# A nanobody against a bacterial metallopeptidase family protein

Target sequence: MVNLSQKEFDRMVHLAIRRIPEAIRKQLHNIIITVQRRPSRKLLAELDLPADEPLLGIFQGTPLTERSATVPPLYPDTIFLFQEPLEAMCANLEELQLEIEITVVHEVAHYLGMGEAELAALGYE

Starting nanobody: QVQLQESGGGLVQPGGSLRLSCAASGSGIGLFSAGWYRQPPGKQREWVATITVLHGTAYADSVKGRFAISRDNAKNTVYLQMNDLKPEDTAVYYCNAHLFPPSSWGQGTQVTVSS

Folding the sequences together gives this model.
């Protein structure tokens, strides 16, 4: 079972982000990436998910299609990564790095409205 | 938008097996983690199993060793193989994927385990 300190996990996140293709990675300078130990019960309830759901990550913020030119967003766009579920789904550090990479790519796709074909062209199928 | 449809439920005797299917239309299911959930009679919906994009799996304690989640991205389908079924497994079973935006729940598929 993978079990990293918070500092070690944060470093793994940075390594995973560097593997993301530039076309996607450039979007991350506008997005905060933050790590929490596990998803809160409040978040899971807001998503209509059971309290024991092993949620790996989630995007919170204002999608690009809902932005106003004259009213700034109330909160910065943020990708949350949940350390405990991510570690539990992985057998080793190589798998963890890749799972983090894919989770971040997934949440960026949400932010951009990317479809399957665009992700497949970048190597995420 | 991805739309999900559950199937494969039915009436089965204790100890029996069923395989549930979750067919996705629209986007490919291979882009998303997917899960199975169930709502027993008179109880809240509970998590059963999850499969990640990289085929990592996790199971609720009550079903470990008896249920297996799998995915076939070519068929755009997620499966739940249920073995050694018990009366406690009686529920409406739902699938869900962590879609963008998050999907709503479908009607589910009824599984009834009784002698």
């Amino acid at each position: 079972m993978v079990n990293l300190s918070q500092k070690e996990f944060d470093r793994m996140v940075h390594l995973a982000i560097r593997r993301i293709p530039e076309a996607i990675r450039k979007q991350l300078h506008n997005i905060i990436i933050t790590v929490q130990r596990r998803p809160s019960r409040k978040l899971l309830a807001e998503l209509d998910l059971p309290a024991d759901e092993p949620l790996l990550g989630i995007f919170q913020g204002t999608p690009l299609t809902e932005r106003s030119a004259t009213v700034p967003p109330l909160y910065p766009d943020t990708i949350f990564l949940f350390q405990e579920p991510l570690e539990a789904m992985c057998a080793n550090l190589e798998e963890l790095q890749l799972e983090i990479e894919i989770t971040v790519v997934h949440e960026v796709a949400h932010y951009l409205g990317m479809g399957e074909a665009e992700l497949a062209a970048l190597g995420y199928e | 938008q991805v739309q999900l449809q559950e199937s494969g439920g039915g009436l089965v005797q204790p100890g029996g097996s069923l395989r549930l299917s979750c067919a996705a239309s629209g986007s490919g299911i291979g882009l998303f983690s997917a899960g199975w959930y169930r709502q027993p009679p008179g109880k809240q919906r509970e998590w059963v199993a999850t499969i990640t994009v990289l085929h990592g799996t996790a199971y609720a304690d009550s079903v470990k060793g008896r249920f297996a989640i799998s995915r076939d991205n070519a068929k755009n389908t997620v499966y739940l193989q249920m073995n050694d079924l018990k009366p406690e497994d009686t529920a409406v079973y739902y699938c869900n994927a962590h879609l963008f935006p998050p999907s709503s729940w479908g009607q589910g598929t009824q599984v009834t385990v009784s002698s």

The site combines target helices carrying M89, E99, I102, H106 and H110 with a loop running from D48 to L56. The nanobody's CDR1 and CDR3 face the histidines, CDR2 lies against M89 and I102, and framework residues meet the loop.

All structures and binding effects here are computed predictions, not laboratory measurements. Numbering is sequential along each chain rather than by an antibody scheme. Mutations are always in the nanobody, and each variant is compared with the parent sequence, the best design so far.

## CDR1 and CDR3 beside the target's histidines

What does G30S/S33I do in CDR1, where G30 grazes target E125 and S33 grazes target L56?

Result: The ranking holds about level, and the parent stays. S30 gains a backbone hydrogen bond to target E116 and I33 packs against target L56, but G28 and L31 lose their backbone bonds. Gains and losses may cancel.

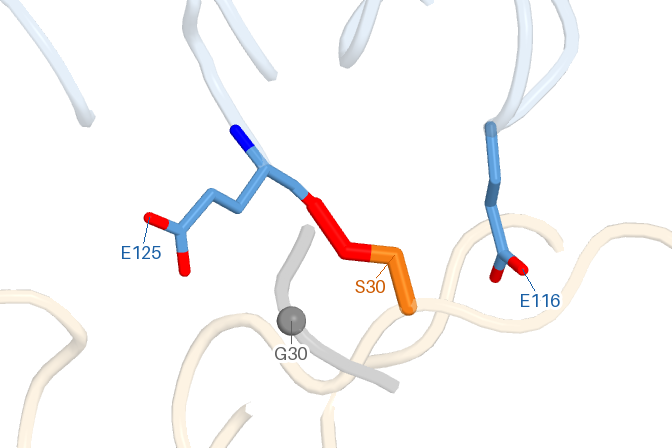
G30S beside target E116 and E125, with the old side chain gray, the new one orange and target residues blue. Throughout, dashed lines are the polar contacts of just the one model drawn; the description keeps to bonds found in a majority of the models.

F100 in CDR3 rests against target H110. How does F100M compare?

Result: Predicted binding is essentially unchanged. Methionine also packs on that histidine, so an aromatic ring seems unnecessary for this contact.

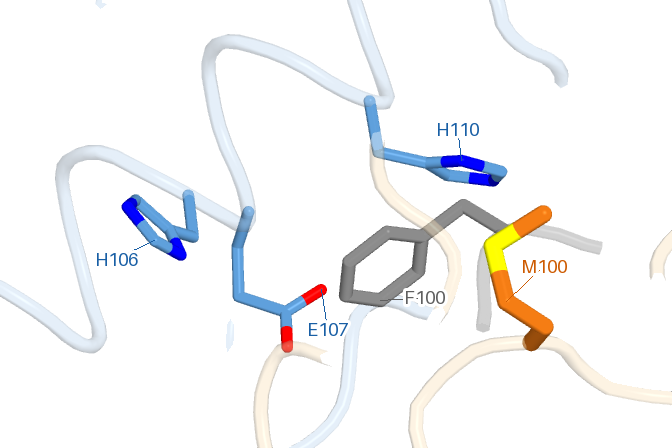
F100M near target H106, E107 and H110.

What about F100N, which puts a small polar group in place of the same ring?

Result: This variant also ranks about level. Asparagine only brushes target H110, suggesting that this packing contributes little in the present parent.

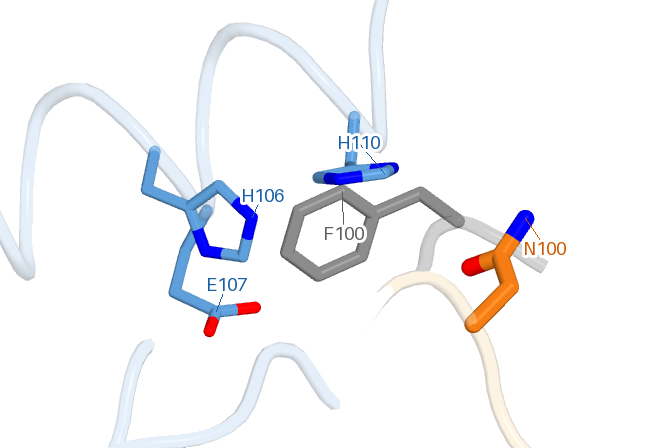
F100N near target H106, E107 and H110.

And F100I, with a branched hydrocarbon there?

Result: The score separates it little from the parent. Isoleucine keeps the contact with target H110. The position appears tolerant, and F100 stays.

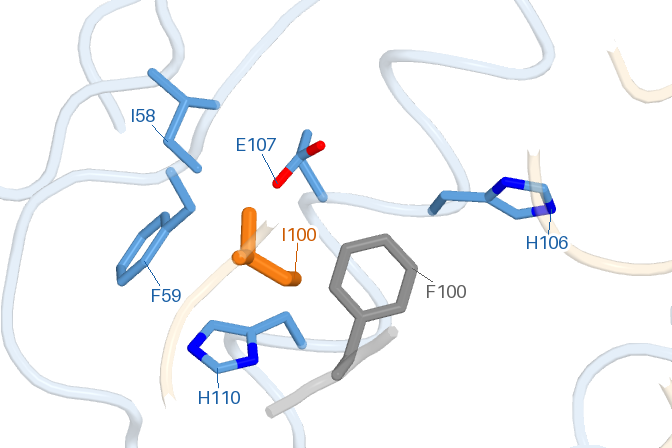
F100I near target I58, F59 and H110, with the old binder laid onto the new pose.

## CDR2 and target M89

T57 makes only glancing contact with target M89. What follows from T57V?

Result: No appreciable change is predicted, and T57 stays. Valine merely skims target A88 and M89, probably too lightly for its extra hydrophobicity to matter.

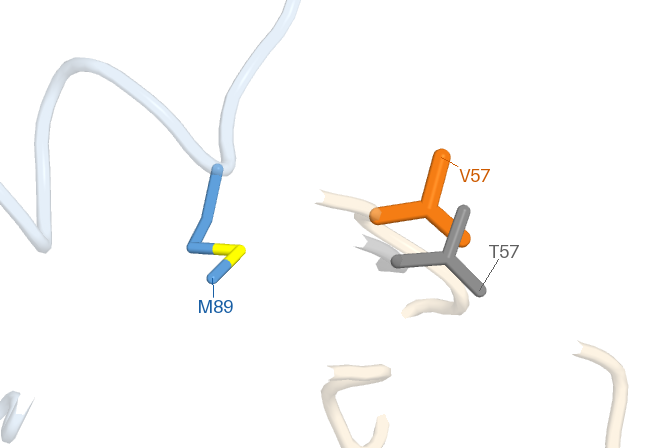
T57V beside target M89.

How does G30N/T52K fare, given that G30 skirts target E125 and T52 packs against target M89 and E99?

Result: It ranks lower and is dropped. No reliable pose emerges, so contacts cannot explain the decline. Lysine may be too long for position 52, but either mutation could be responsible.

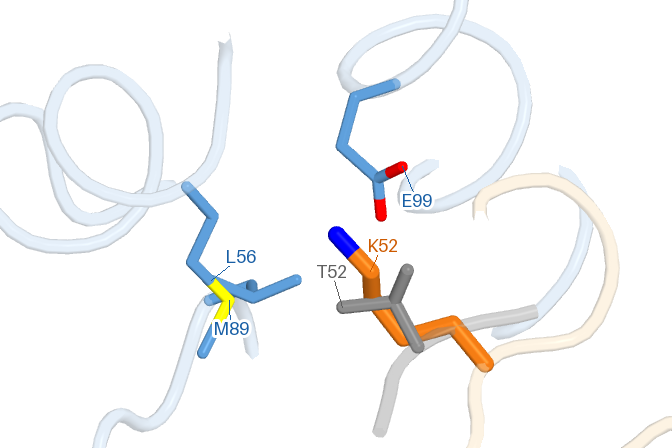
T52K among target L56, M89 and E99.

T50 lightly touches target E53, P54 and M89, while P101 in CDR3 has no steady partner. What does T50V/P101G do?

Result: The pair is predicted to diminish binding sharply and is discarded. Its placement on the target is uncertain. Replacing proline with glycine could loosen CDR3, though the loss of threonine's hydroxyl may also count.

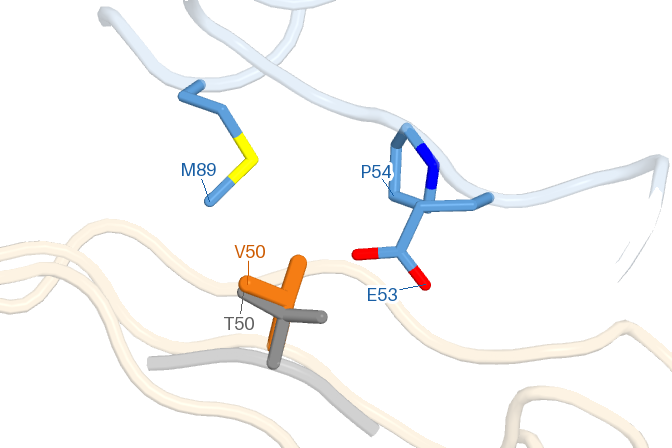
T50V near target E53, P54 and M89.

A58 sits against target M89. What happens with the larger side chain of A58V?

Result: This mutation is expected to hurt, so A58 stays. The model finds no dependable pose; one possibility is that valine crowds a space suited to a methyl group.

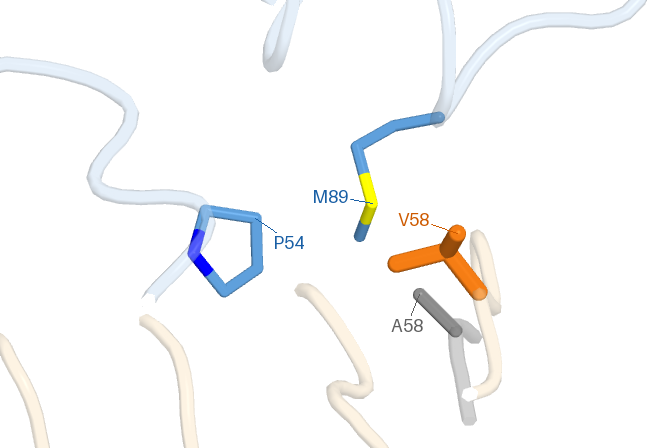
A58V near target P54 and M89.

## The loops around target H106 and E99

In CDR1, L31 packs on target E116 and L119 and forms a backbone hydrogen bond to target H106, which F32 also touches. What comes of L31F/F32T?

Result: The modelled interface improves, and this becomes the parent sequence. T32 keeps the contact with target H106, while F31 only grazes it in this pose. I29, T50 and F100 gain packing on target H110, P54 and F59 respectively, and G28 loses its bond to target E116. Moving the ring may reseat the nanobody, but neither mutation can be credited alone.

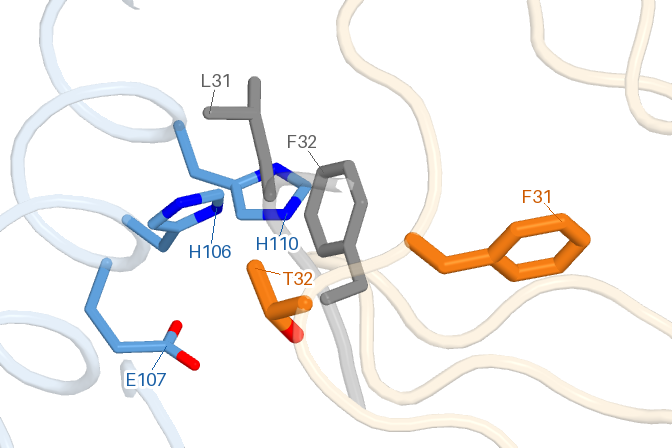
L31F/F32T near target H106, E107 and H110, with the old binder laid onto the new pose.

G56 in CDR2 lies just within reach of target M89. What does G56S change?

Result: The ranking hardly moves, and G56 stays. Serine packs on target M89, but T52 loses that contact and T50 leaves target P54, suggesting an even trade.

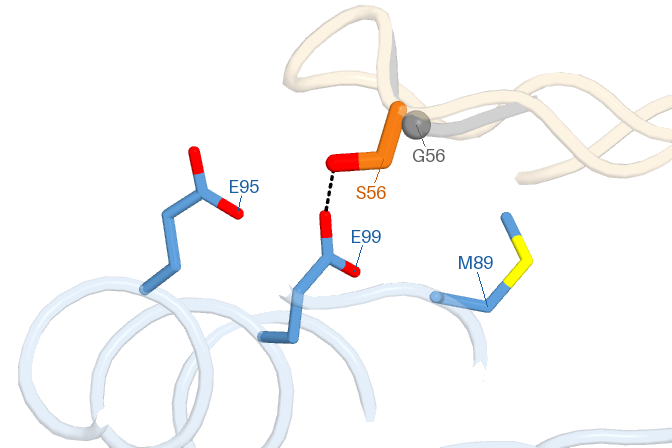
G56S near target M89, E95 and E99.

T52 now packs on target L56, M89 and E99, hydrogen bonding to the last. H98 in CDR3 contacts target L49, E53 and L55, with a hydrogen bond to E53. How does T52S/H98K perform?

Result: It is superior by the score, and both mutations are carried forward. S52 keeps the hydrogen bond with less packing. K98 forms a salt bridge with target E107 and a hydrogen bond to the backbone of target G57, while F100 loses contacts with target P63 and H110. A positive charge plausibly suits this acidic surface, although its effect is not isolated.

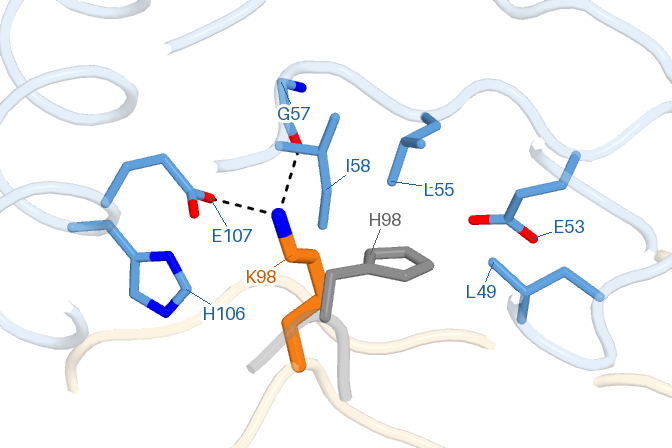
H98K among target E53, L55, G57 and E107.

## CDR3 and the target's hydrophobic surfaces

S103 has no consistent contact with the target. What is the effect of S103F?

Result: It is predicted to boost binding and joins the parent sequence. The ring packs against target L47, L49 and I58, probably burying a hydrophobic patch that serine could not cover. P101 also gains contact with target I58, and L99 forms a backbone hydrogen bond to target H106.

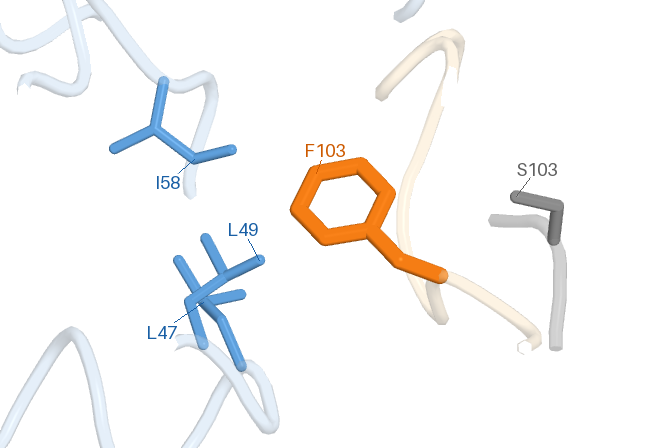
S103F beside target L47, L49 and I58.

What does G56S/L99F do, with G56 grazing target M89 and L99 making that backbone bond?

Result: The modelled interface deteriorates, and the pair is rejected. S56 again packs on target M89, but F99 loses the bond and only brushes target H110. F31 loses the packing it has in this parent on target I102 and V105. Since G56S was neutral in an earlier parent, the bulkier F99 is the likelier cause.

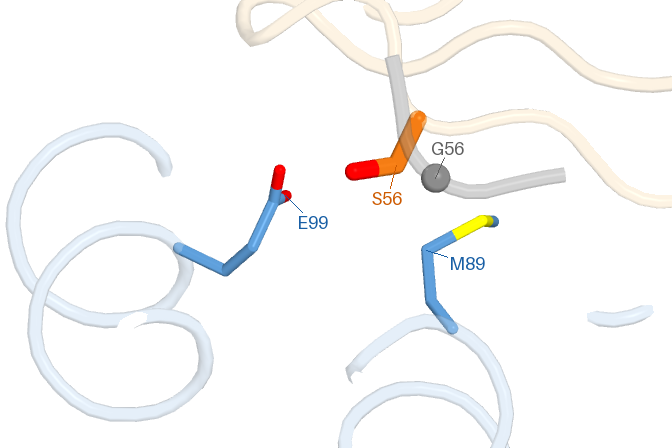
G56S near target M89 and E99.

Back in CDR1, G28 is at the fringe of target E116. How does G28N compare?

Result: Expected binding stays about the same, so G28 remains. N28 gains a backbone hydrogen bond to target E116 as F31 loses its own to target H106, perhaps offsetting the gain.

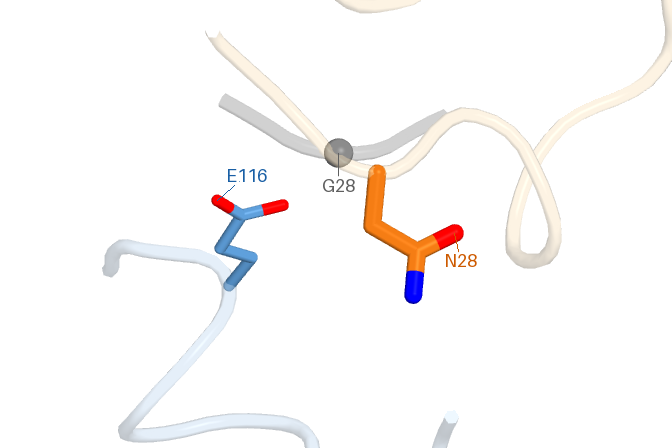
G28N beside target E116.

F100 now packs on target H106, A109 and H110, and P101 on target L47, I58 and H110. What happens with F100Y/P101L?

Result: The variant is inferior by the score and is set aside. Y100 packs on target P63 and H110, L101 keeps only target L47 and I58, and L99 loses its backbone bond. Both variants lacking P101 decline, hinting that proline shapes the loop, though each carries a second mutation.

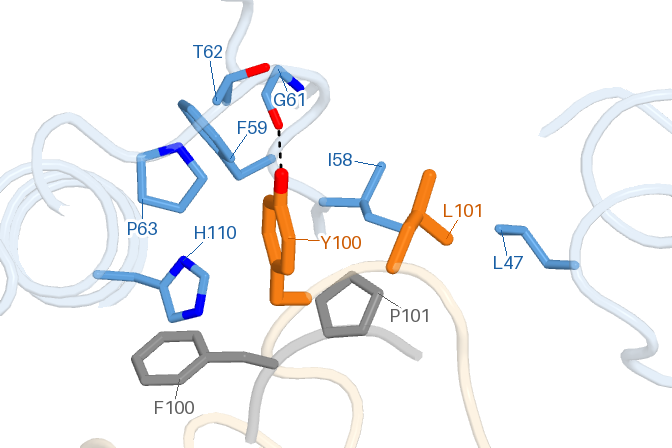
F100Y/P101L near target L47, I58, P63 and H110.

## CDR1 and CDR2 around target I102

G30 now makes a backbone hydrogen bond to target E116, and V53 packs on target I102. What follows from G30V/V53E?

Result: The pair is expected to hurt and is not kept. V30 trades the bond for packing on target H106, E116 and L119, while F31 loses target I102, V105 and L119. E53 of the nanobody still touches target I102. Valine may displace F31, or the new negative charge may sit poorly near target E99.

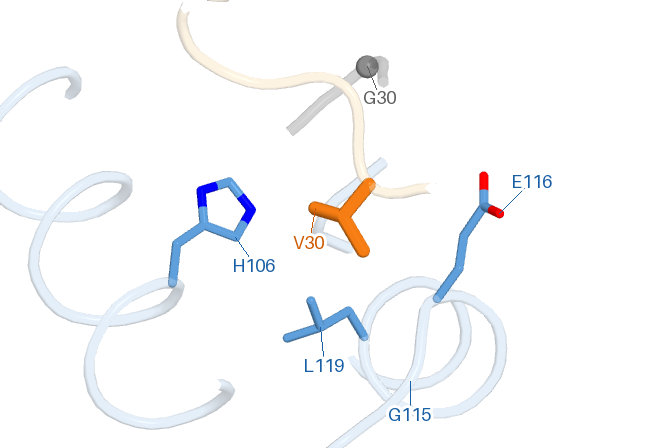
G30V near target H106, E116 and L119, with the old binder laid onto the new pose.

S52 hydrogen bonds to target E99, and T57 skims target M89. What does S52Y/T57R do?

Result: It ranks far lower, leaving the parent in place. Y52 gives up target E99, instead bonding to the backbone of target P54 and packing on target L56 and M89. R57 finds no steady partner, and F31, L99 and F100 all lose contacts. As with lysine earlier, bulk at 52 may disturb the fit, though R57 could contribute.

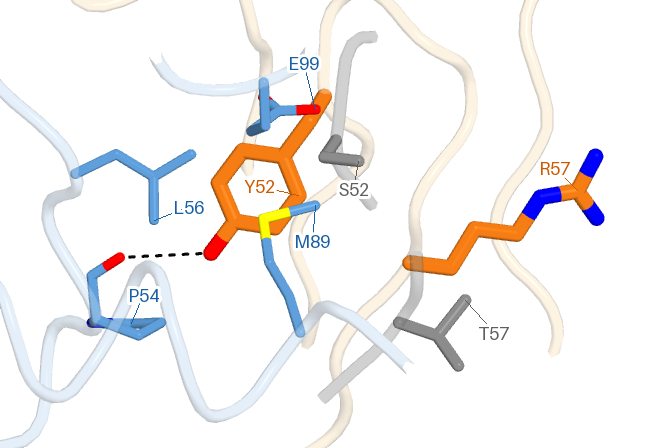
S52Y/T57R near target P54, L56, M89 and E99.

How does V53N/L99V fare, altering the residues that pack on target I102 and bond to target H106?

Result: It ranks about level and is not adopted. N53 keeps the packing and adds a backbone hydrogen bond to target E99, as does L54, while R45 gains a salt bridge with target D48. These may compensate for V99 losing its bond and F31 losing several contacts.

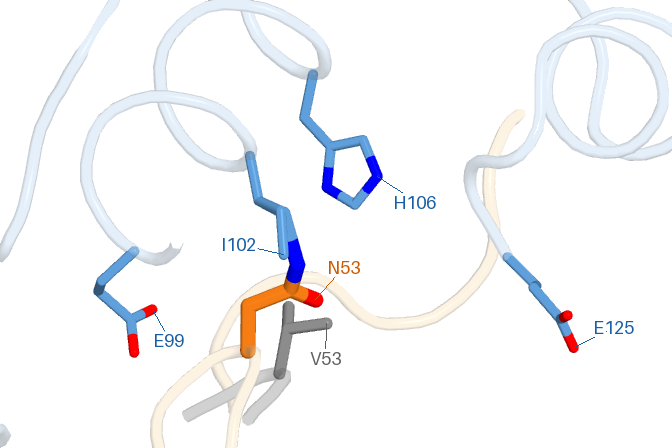
V53N near target E99, I102 and H106.

## The whole interface

The best design carries L31F/F32T/T52S/H98K/S103F. It ranks far above the start, with a confidently predicted interface.

Final nanobody: QVQLQESGGGLVQPGGSLRLSCAASGSGIGFTSAGWYRQPPGKQREWVATISVLHGTAYADSVKGRFAISRDNAKNTVYLQMNDLKPEDTAVYYCNAKLFPPFSWGQGTQVTVSS

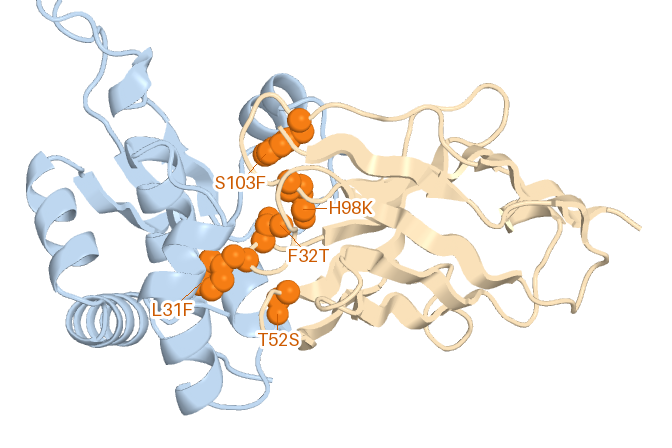
The final complex, with the target pale blue, the nanobody pale orange and the side chains that differ from the start as orange spheres.

The predictions favor covering the target's hydrophobic patches. The clearest case is phenylalanine at nanobody position 103, against target L47, L49 and I58. F31, introduced with T32, ends up against target I102, V105, L119 and Y124. V53 and L54 also cover target I102, while F100 and P101 meet target H110.

Polar partners suit the acidic residues. A small hydroxyl side chain at 52 bonds to target E99, and the backbones of I29 and G30 bond to target E116. Lysine at 98 finds a glutamate, target E53 in the final model rather than the earlier E107. Framework Y37, W47 and W105 hold the target's D48–P54 stretch throughout, untested by mutation.

The models argue against enlarging A58. Less certainly, because the mutations came in pairs, they disfavor bulk at 52, an aromatic ring at 99, a negative charge at 53 and replacing P101. New contacts tend to bring no predicted benefit when neighboring residues lose theirs.